# Designing a minibinder against a BTB domain-containing protein

This site poses a problem of both backbone and side-chain chemistry. It presents a strand edge, whose amides and carbonyls need hydrogen-bond partners, among nonpolar side chains and polar loops. The target is a BTB domain-containing protein from Obtectomera, possibly a single domain of it, and the binder has 67 residues.

Target sequence: MECPHLAVSWESYRSSICNGLTTLQQRGEFVDMTLAADGHLVKVHRMVLCLVSPYIKTLIASVDCPHPVIFLNDISYEVLQAILQYIYTGEVIVSKENFKSFMTAGRALCIRGLDDMS

Starting binder: MIWRLLRYDEEREEFVLEIDGRIIRFPAKVPDEALRLIRRAQREYGNLEAIPDLKRGVNVILLPPEQ

Structure prediction before any mutation:
Amino acid sequence: MECPHLAVSWESYRSSICNGLTTLQQRGEFVDMTLAADGHLVKVHRMVLCLVSPYIKTLIASVDCPHPVIFLNDISYEVLQAILQYIYTGEVIVSKENFKSFMTAGRALCIRGLDDMS
Amino acid sequence: MIWRLLRYDEEREEFVLEIDGRIIRFPAKVPDEALRLIRRAQREYGNLEAIPDLKRGVNVILLPPEQ
């Protein structure tokens, strides 16, 4: 018996959790915050947004509100959708035409991985 | 800083916000569904609280619980 301990691992753990969160958002399950942009409303998870944005965390941590609605001006629905895909999966493919707007929105919201890029 | 939402100006597509007699306007395209929810909440609870950040283009509207 060269090894007295046994390892147990879940090989697809990270992808399973990320896909699970994405599915919950798409189904509107456990959502507790709304982002509003370009005449559209998208329900999201407050905890996810607070993890990825220190700005959003500070903005809503000071209030005891069960469902804040965050209005974002000057952000198109396409850019909002790209931001949400990035937030929930860690990656996104953005058209050349939308890239500057996407990065501007990410910086305005102080989203990790986007707010330090110039 | 927490402001009070006075109203949504549909013609200009702007939230009208007030604190201590000062007025600011926050541009926002708000779908009819959200307007109905906001106006219903304003009728029941009075002027809703808001957290505007004009520099970043962000405005948070604090909706009360549905109960």

Initially, binder G57, N59 and I61 pair through their backbones with target N73, F71 and V69, while several binder side chains gather around target F71. All structures and effects on binding here are computed, not measured, and may be mistaken. Each step modifies the current lead, initially the starting binder, and only improvements are carried forward. Substitutions always refer to the binder.

## A34Y+G57A

Predicted affinity for A34Y+G57A is far lower than for the current lead. Helix residue A34 rests against target L41, and strand residue G57 shares a backbone hydrogen bond with target N73. The variant has no reliable docked structure. Either added side chain might crowd the interface, but their effects cannot be separated.

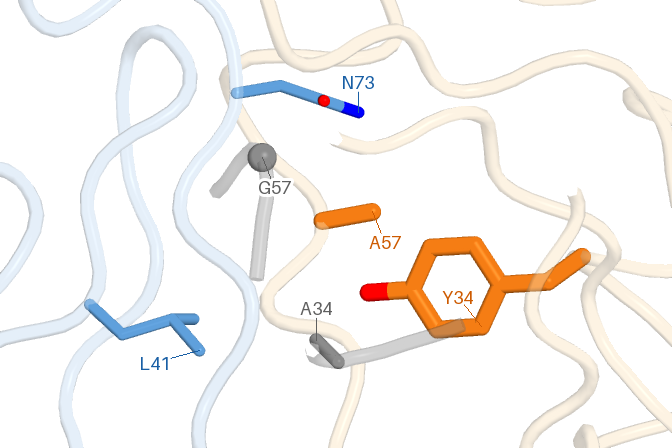
A34Y+G57A with target L41 and N73, with old side chains in gray, new ones in orange and target residues in blue. Here and below, any dashes link polar atoms that lie close in one sampled model; the text counts only contacts that most of the models share.

## F26M+V58A

According to the model, F26M+V58A sharply decreases binding. Strand residue F26 lies against target F71 and N73, while V58 grazes target Y55, L59, I70, F71, L72 and L109. No dependable complex emerges. Losing the ring or shrinking the valine could remove nonpolar support.

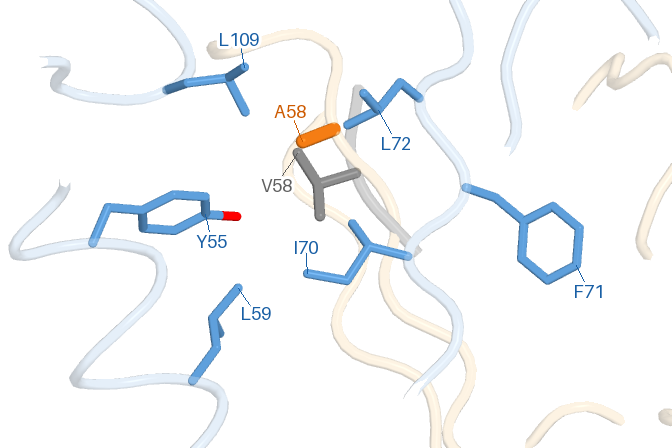
V58A with target Y55, L59, I70, F71, L72 and L109.

## I61S

I61S is predicted to be strongly destabilizing for binding. In the pairing strand, I61 hydrogen-bonds to the backbone of target V69 and leans on target F71. With serine, the binder's placement becomes uncertain. Serine retains the backbone groups, so the likely problem is a small polar side chain beside an aromatic ring.

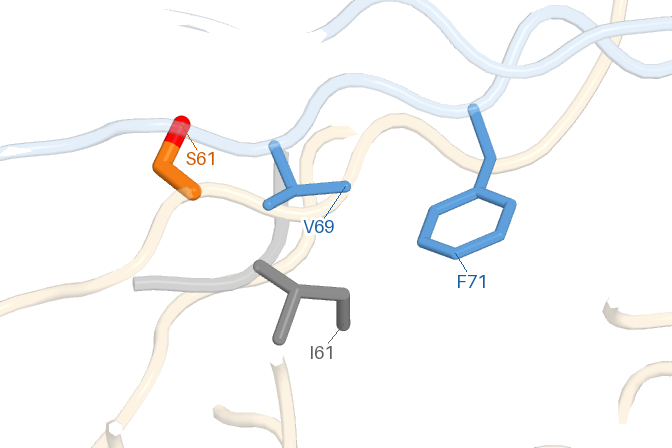
I61S with target V69 and F71.

## I61V

With I61V, expected affinity is similar to the current lead's. Valine preserves both the bond to target V69 and the contact with F71. Set against serine, this suggests that a branched nonpolar side chain matters more than isoleucine's extra carbon. The lead keeps I61.

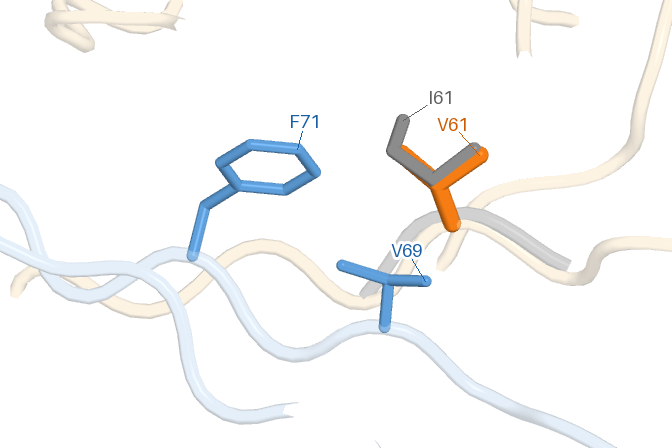
I61V with target V69 and F71.

## P27A

In the model, P27A leaves binding essentially unaffected. Strand residue P27 only brushes target N73, whereas alanine makes a backbone hydrogen bond to it. The added bond brings no evident benefit, perhaps because exposed polar groups already interact well with water.

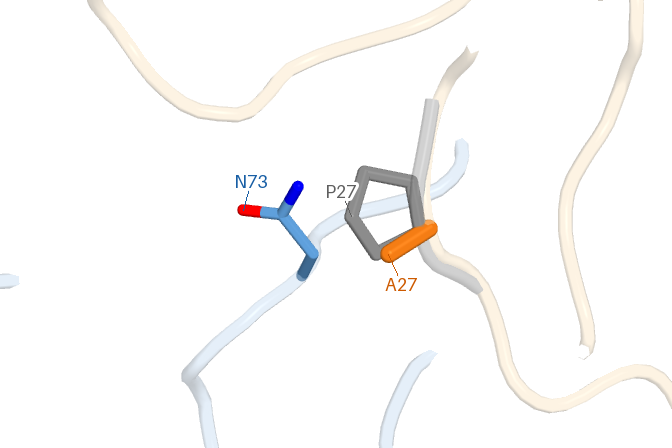
P27A with target N73.

## I2M+D53G

The computed verdict on I2M+D53G is a major destabilization of binding. Loop residue I2 has no persistent target contact, but strand residue D53 hydrogen-bonds to target Y55. The variant cannot be placed with confidence. Glycine removes that acceptor and may loosen the strand, making D53G the likelier cause, though it is not isolated.

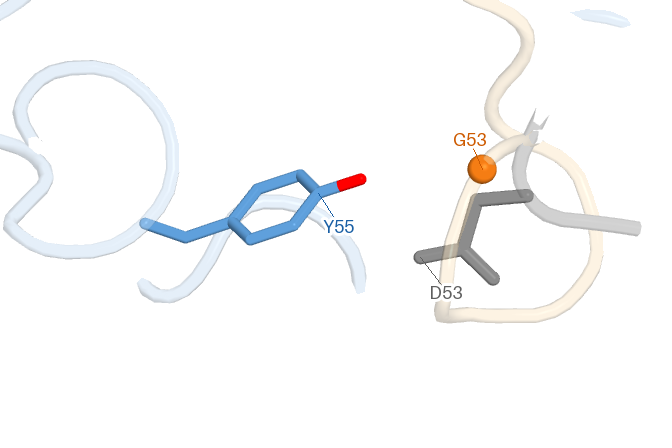
D53G with target Y55.

## E13G+N59V

For E13G+N59V, predicted affinity is about level with the current lead's. Position 13 makes no lasting target contact before or after. Valine keeps N59's backbone bond to target F71 and adds side-chain contact with it. Binder F26 loses its contact with that ring, while binder K29 gains a salt bridge to target D38. These changes may offset one another.

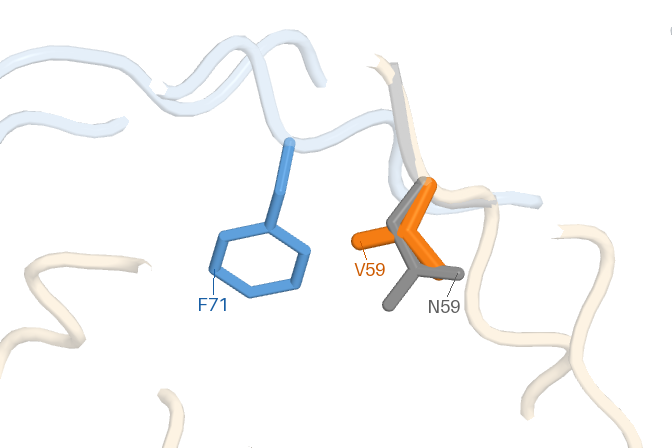
N59V with target F71.

## N59F

The model has N59F greatly decreasing binding. Phenylalanine also keeps the backbone bond and presses against target F71, but binder F26 and K29 lose their packing on target F71 and D38, respectively. Since the valine variant tolerates the same F26 loss, that alone is an insufficient explanation. A bulky ring may disturb the fit more broadly.

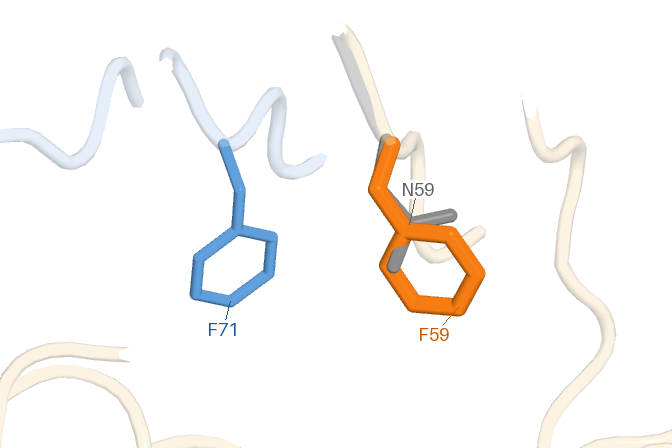
N59F with target F71.

## K29M+E33Y

K29M+E33Y is computed to be destabilizing for binding. In its loop, methionine retains K29's contact with target D38 but lacks its backbone bond to target G39. Helix position 33 just skims target L41 with either side chain. Losing the bond or the positive charge near D38 could matter, although E33Y may contribute.

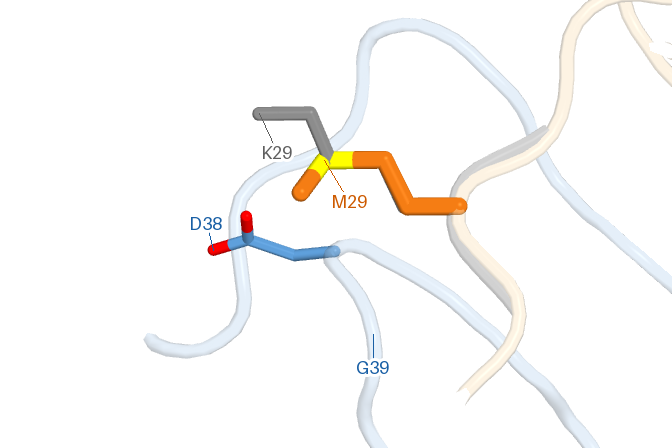
K29M with target D38 and G39.

## I51G

Modelled affinity for I51G falls far below the current lead's. Strand residue I51 sits against L59 on a target helix, and the glycine variant has no trustworthy bound arrangement. Removing the side chain probably sacrifices both hydrophobic cover and strand stability.

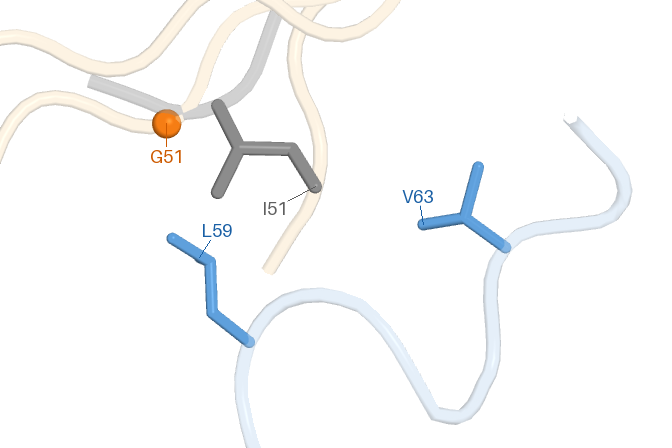
I51G with target L59 and V63.

## V58I+V60Y

By the model's account, V58I+V60Y decreases binding severely. Both lie in the pairing strand: V58 lightly touches a largely nonpolar patch, and V60 nestles against target L59 and I70. The variant fails to dock convincingly. Both substitutions add volume, suggesting limited room, but neither can be blamed individually.

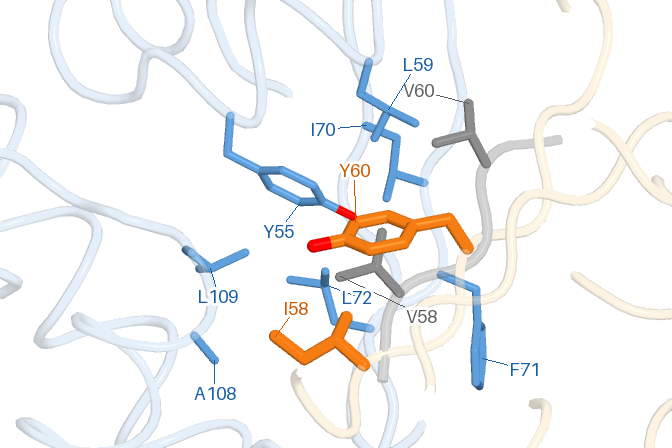
V58I+V60Y with target Y55, L59, I70, F71, L72, A108 and L109.

## P31K+E33R

The prediction for P31K+E33R is strongly destabilized binding. Loop residue P31 covers target G39 and L41, with E33 at the fringe of L41. No credible complex remains. Losing proline's compact ring could be responsible, as could adding positive charge near target K43.

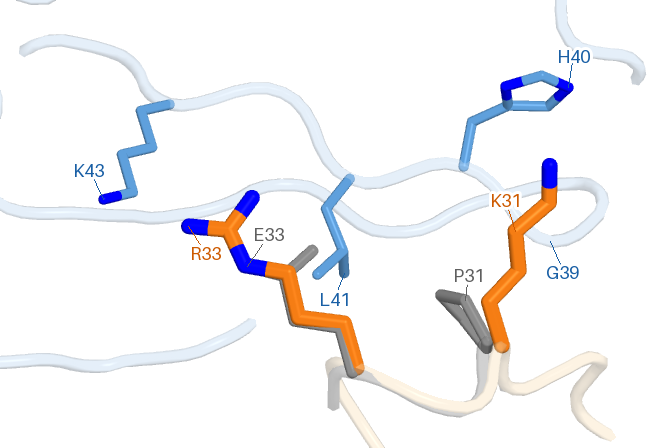
P31K+E33R with target G39, H40, L41 and K43.

## I51V+L63I

Against the current lead, I51V+L63I has much lower predicted affinity. Position 51 still meets target L59, and loop position 63 still meets target V69. Elsewhere, binder F26 and K29 stop packing on target F71 and D38. The contacts do not readily explain so large a drop from two conservative substitutions.

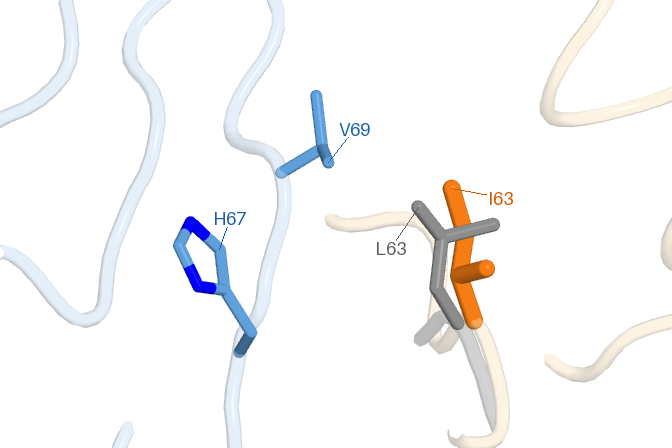
L63I with target H67 and V69.

## A34M

According to the model, A34M increases binding. Alanine reaches only target L41, whereas methionine extends from the binder helix to both L41 and V69. Its flexible nonpolar chain plausibly fills space between them. Tyrosine may be too rigid or bulky here, though G57A confounds that comparison. A34M becomes the current lead.

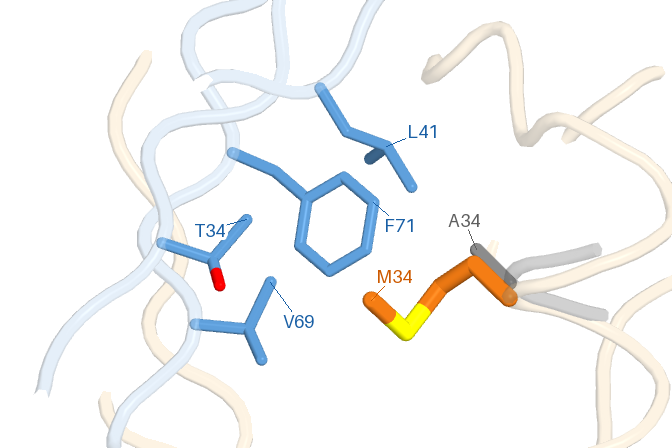
A34M with target T34, L41, V69 and F71.

## A28T+N59A

A28T+N59A is predicted to be stabilizing for binding. Loop residue A28 only grazes target F71 in the current lead, while threonine settles against it. Alanine at 59 preserves the backbone bond to F71. Binder P27 gains a backbone hydrogen bond to target N73, and binder K29 loses contact with target D38. A closer fit around F71 may explain the gain, but credit belongs to the pair. Both join A34M in the lead.

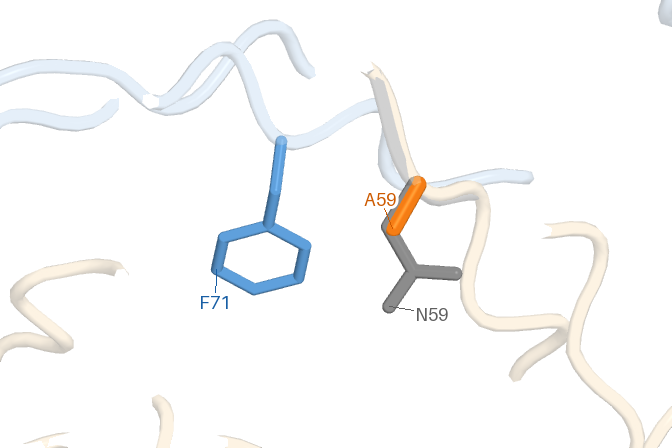
N59A with target F71.

## P31N

With P31N, computed affinity is lower than the current lead's. Asparagine scarcely reaches target G39 and L41, which proline covers, and binder V60 loses contact with target I70. Binder T28 gains a hydrogen bond to the backbone of target L72, and binder K29 regains its D38 contact and G39 bond. These additions apparently cannot replace the lost packing or proline's rigidity.

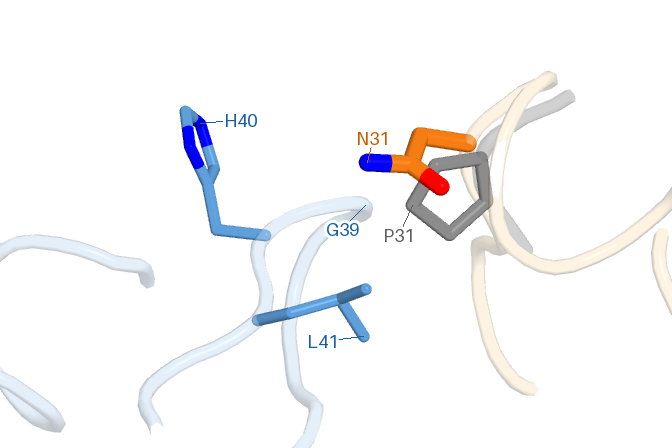
P31N with target G39, H40 and L41.

## F15L

The model finds binding little changed by F15L. From this strand position, leucine contacts target F71 as phenylalanine does, suggesting that nonpolar bulk suffices without aromaticity. The lead keeps F15.

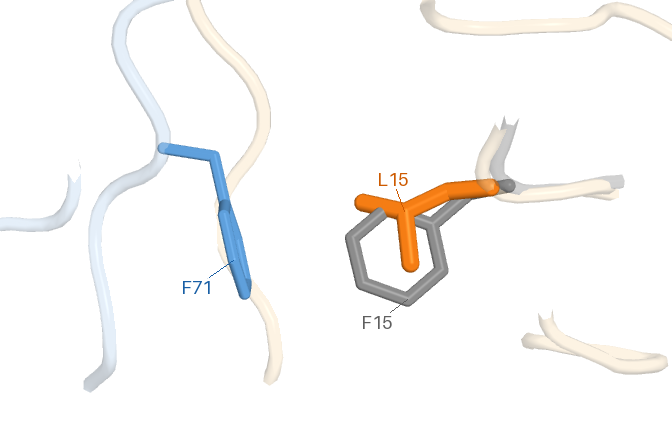
F15L with target F71.

## F26L+L63M

The expected effect of F26L+L63M on binding is destabilizing. Leucine at 26 no longer holds target F71 or N73, and methionine at 63 trades packing on target V69 for a backbone bond with target H67. Binder T28 gains contact with N73, and G57 gains a backbone hydrogen bond to it. The lost packing seems to outweigh these additions, though neither substitution is tested alone.

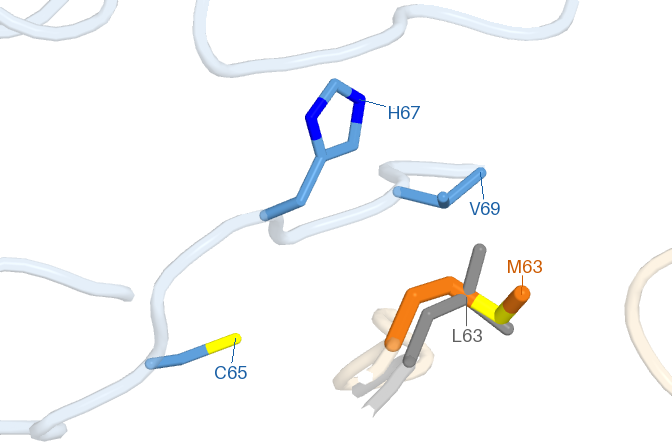
L63M with target C65, H67 and V69.

## What this target wants from a binder

The best design is A28T+A34M+N59A, with a confidently modelled interface and better predicted binding than the starting binder.

Final binder: MIWRLLRYDEEREEFVLEIDGRIIRFPTKVPDEMLRLIRRAQREYGNLEAIPDLKRGVAVILLPPEQ

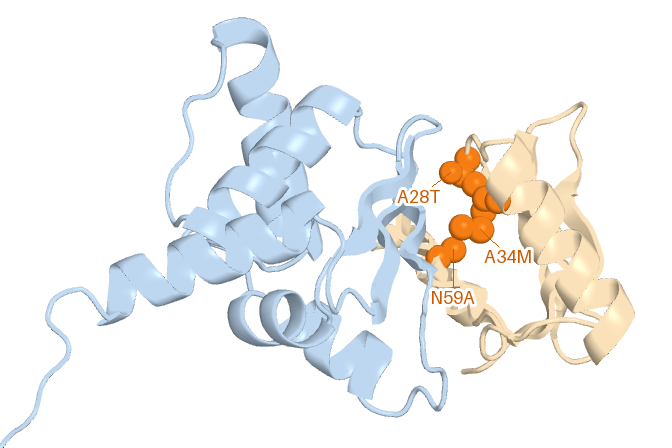
The whole final complex, with the target in pale blue, the binder in pale orange and side chains that differ from the start as orange spheres.

The predictions favor a paired strand surrounded by closely fitted nonpolar side chains. Binder positions 57, 59 and 61 supply backbone bonds to target N73, F71 and V69. Around target F71, they favor isoleucine or valine at 61, phenylalanine or leucine at 15, and T28 together with a small residue at 59, with F26 and V30 retained. Target L41 is best served by compact P31 and flexible M34, which also reaches V69.

Binder I51 and V60 cover target L59, while D53 and R56 engage target Y55. These are worth preserving, along with G57, V58 and L63, although several are altered only in pairs and R56 is untested.

The predictions argue against serine at 61, glycine at 51, phenylalanine at 59 and polar replacements for P31. More tentatively, they discourage enlarging 58 and 60 together. Extra hydrogen bonds bring no predicted gain in the variants that give up nonpolar packing.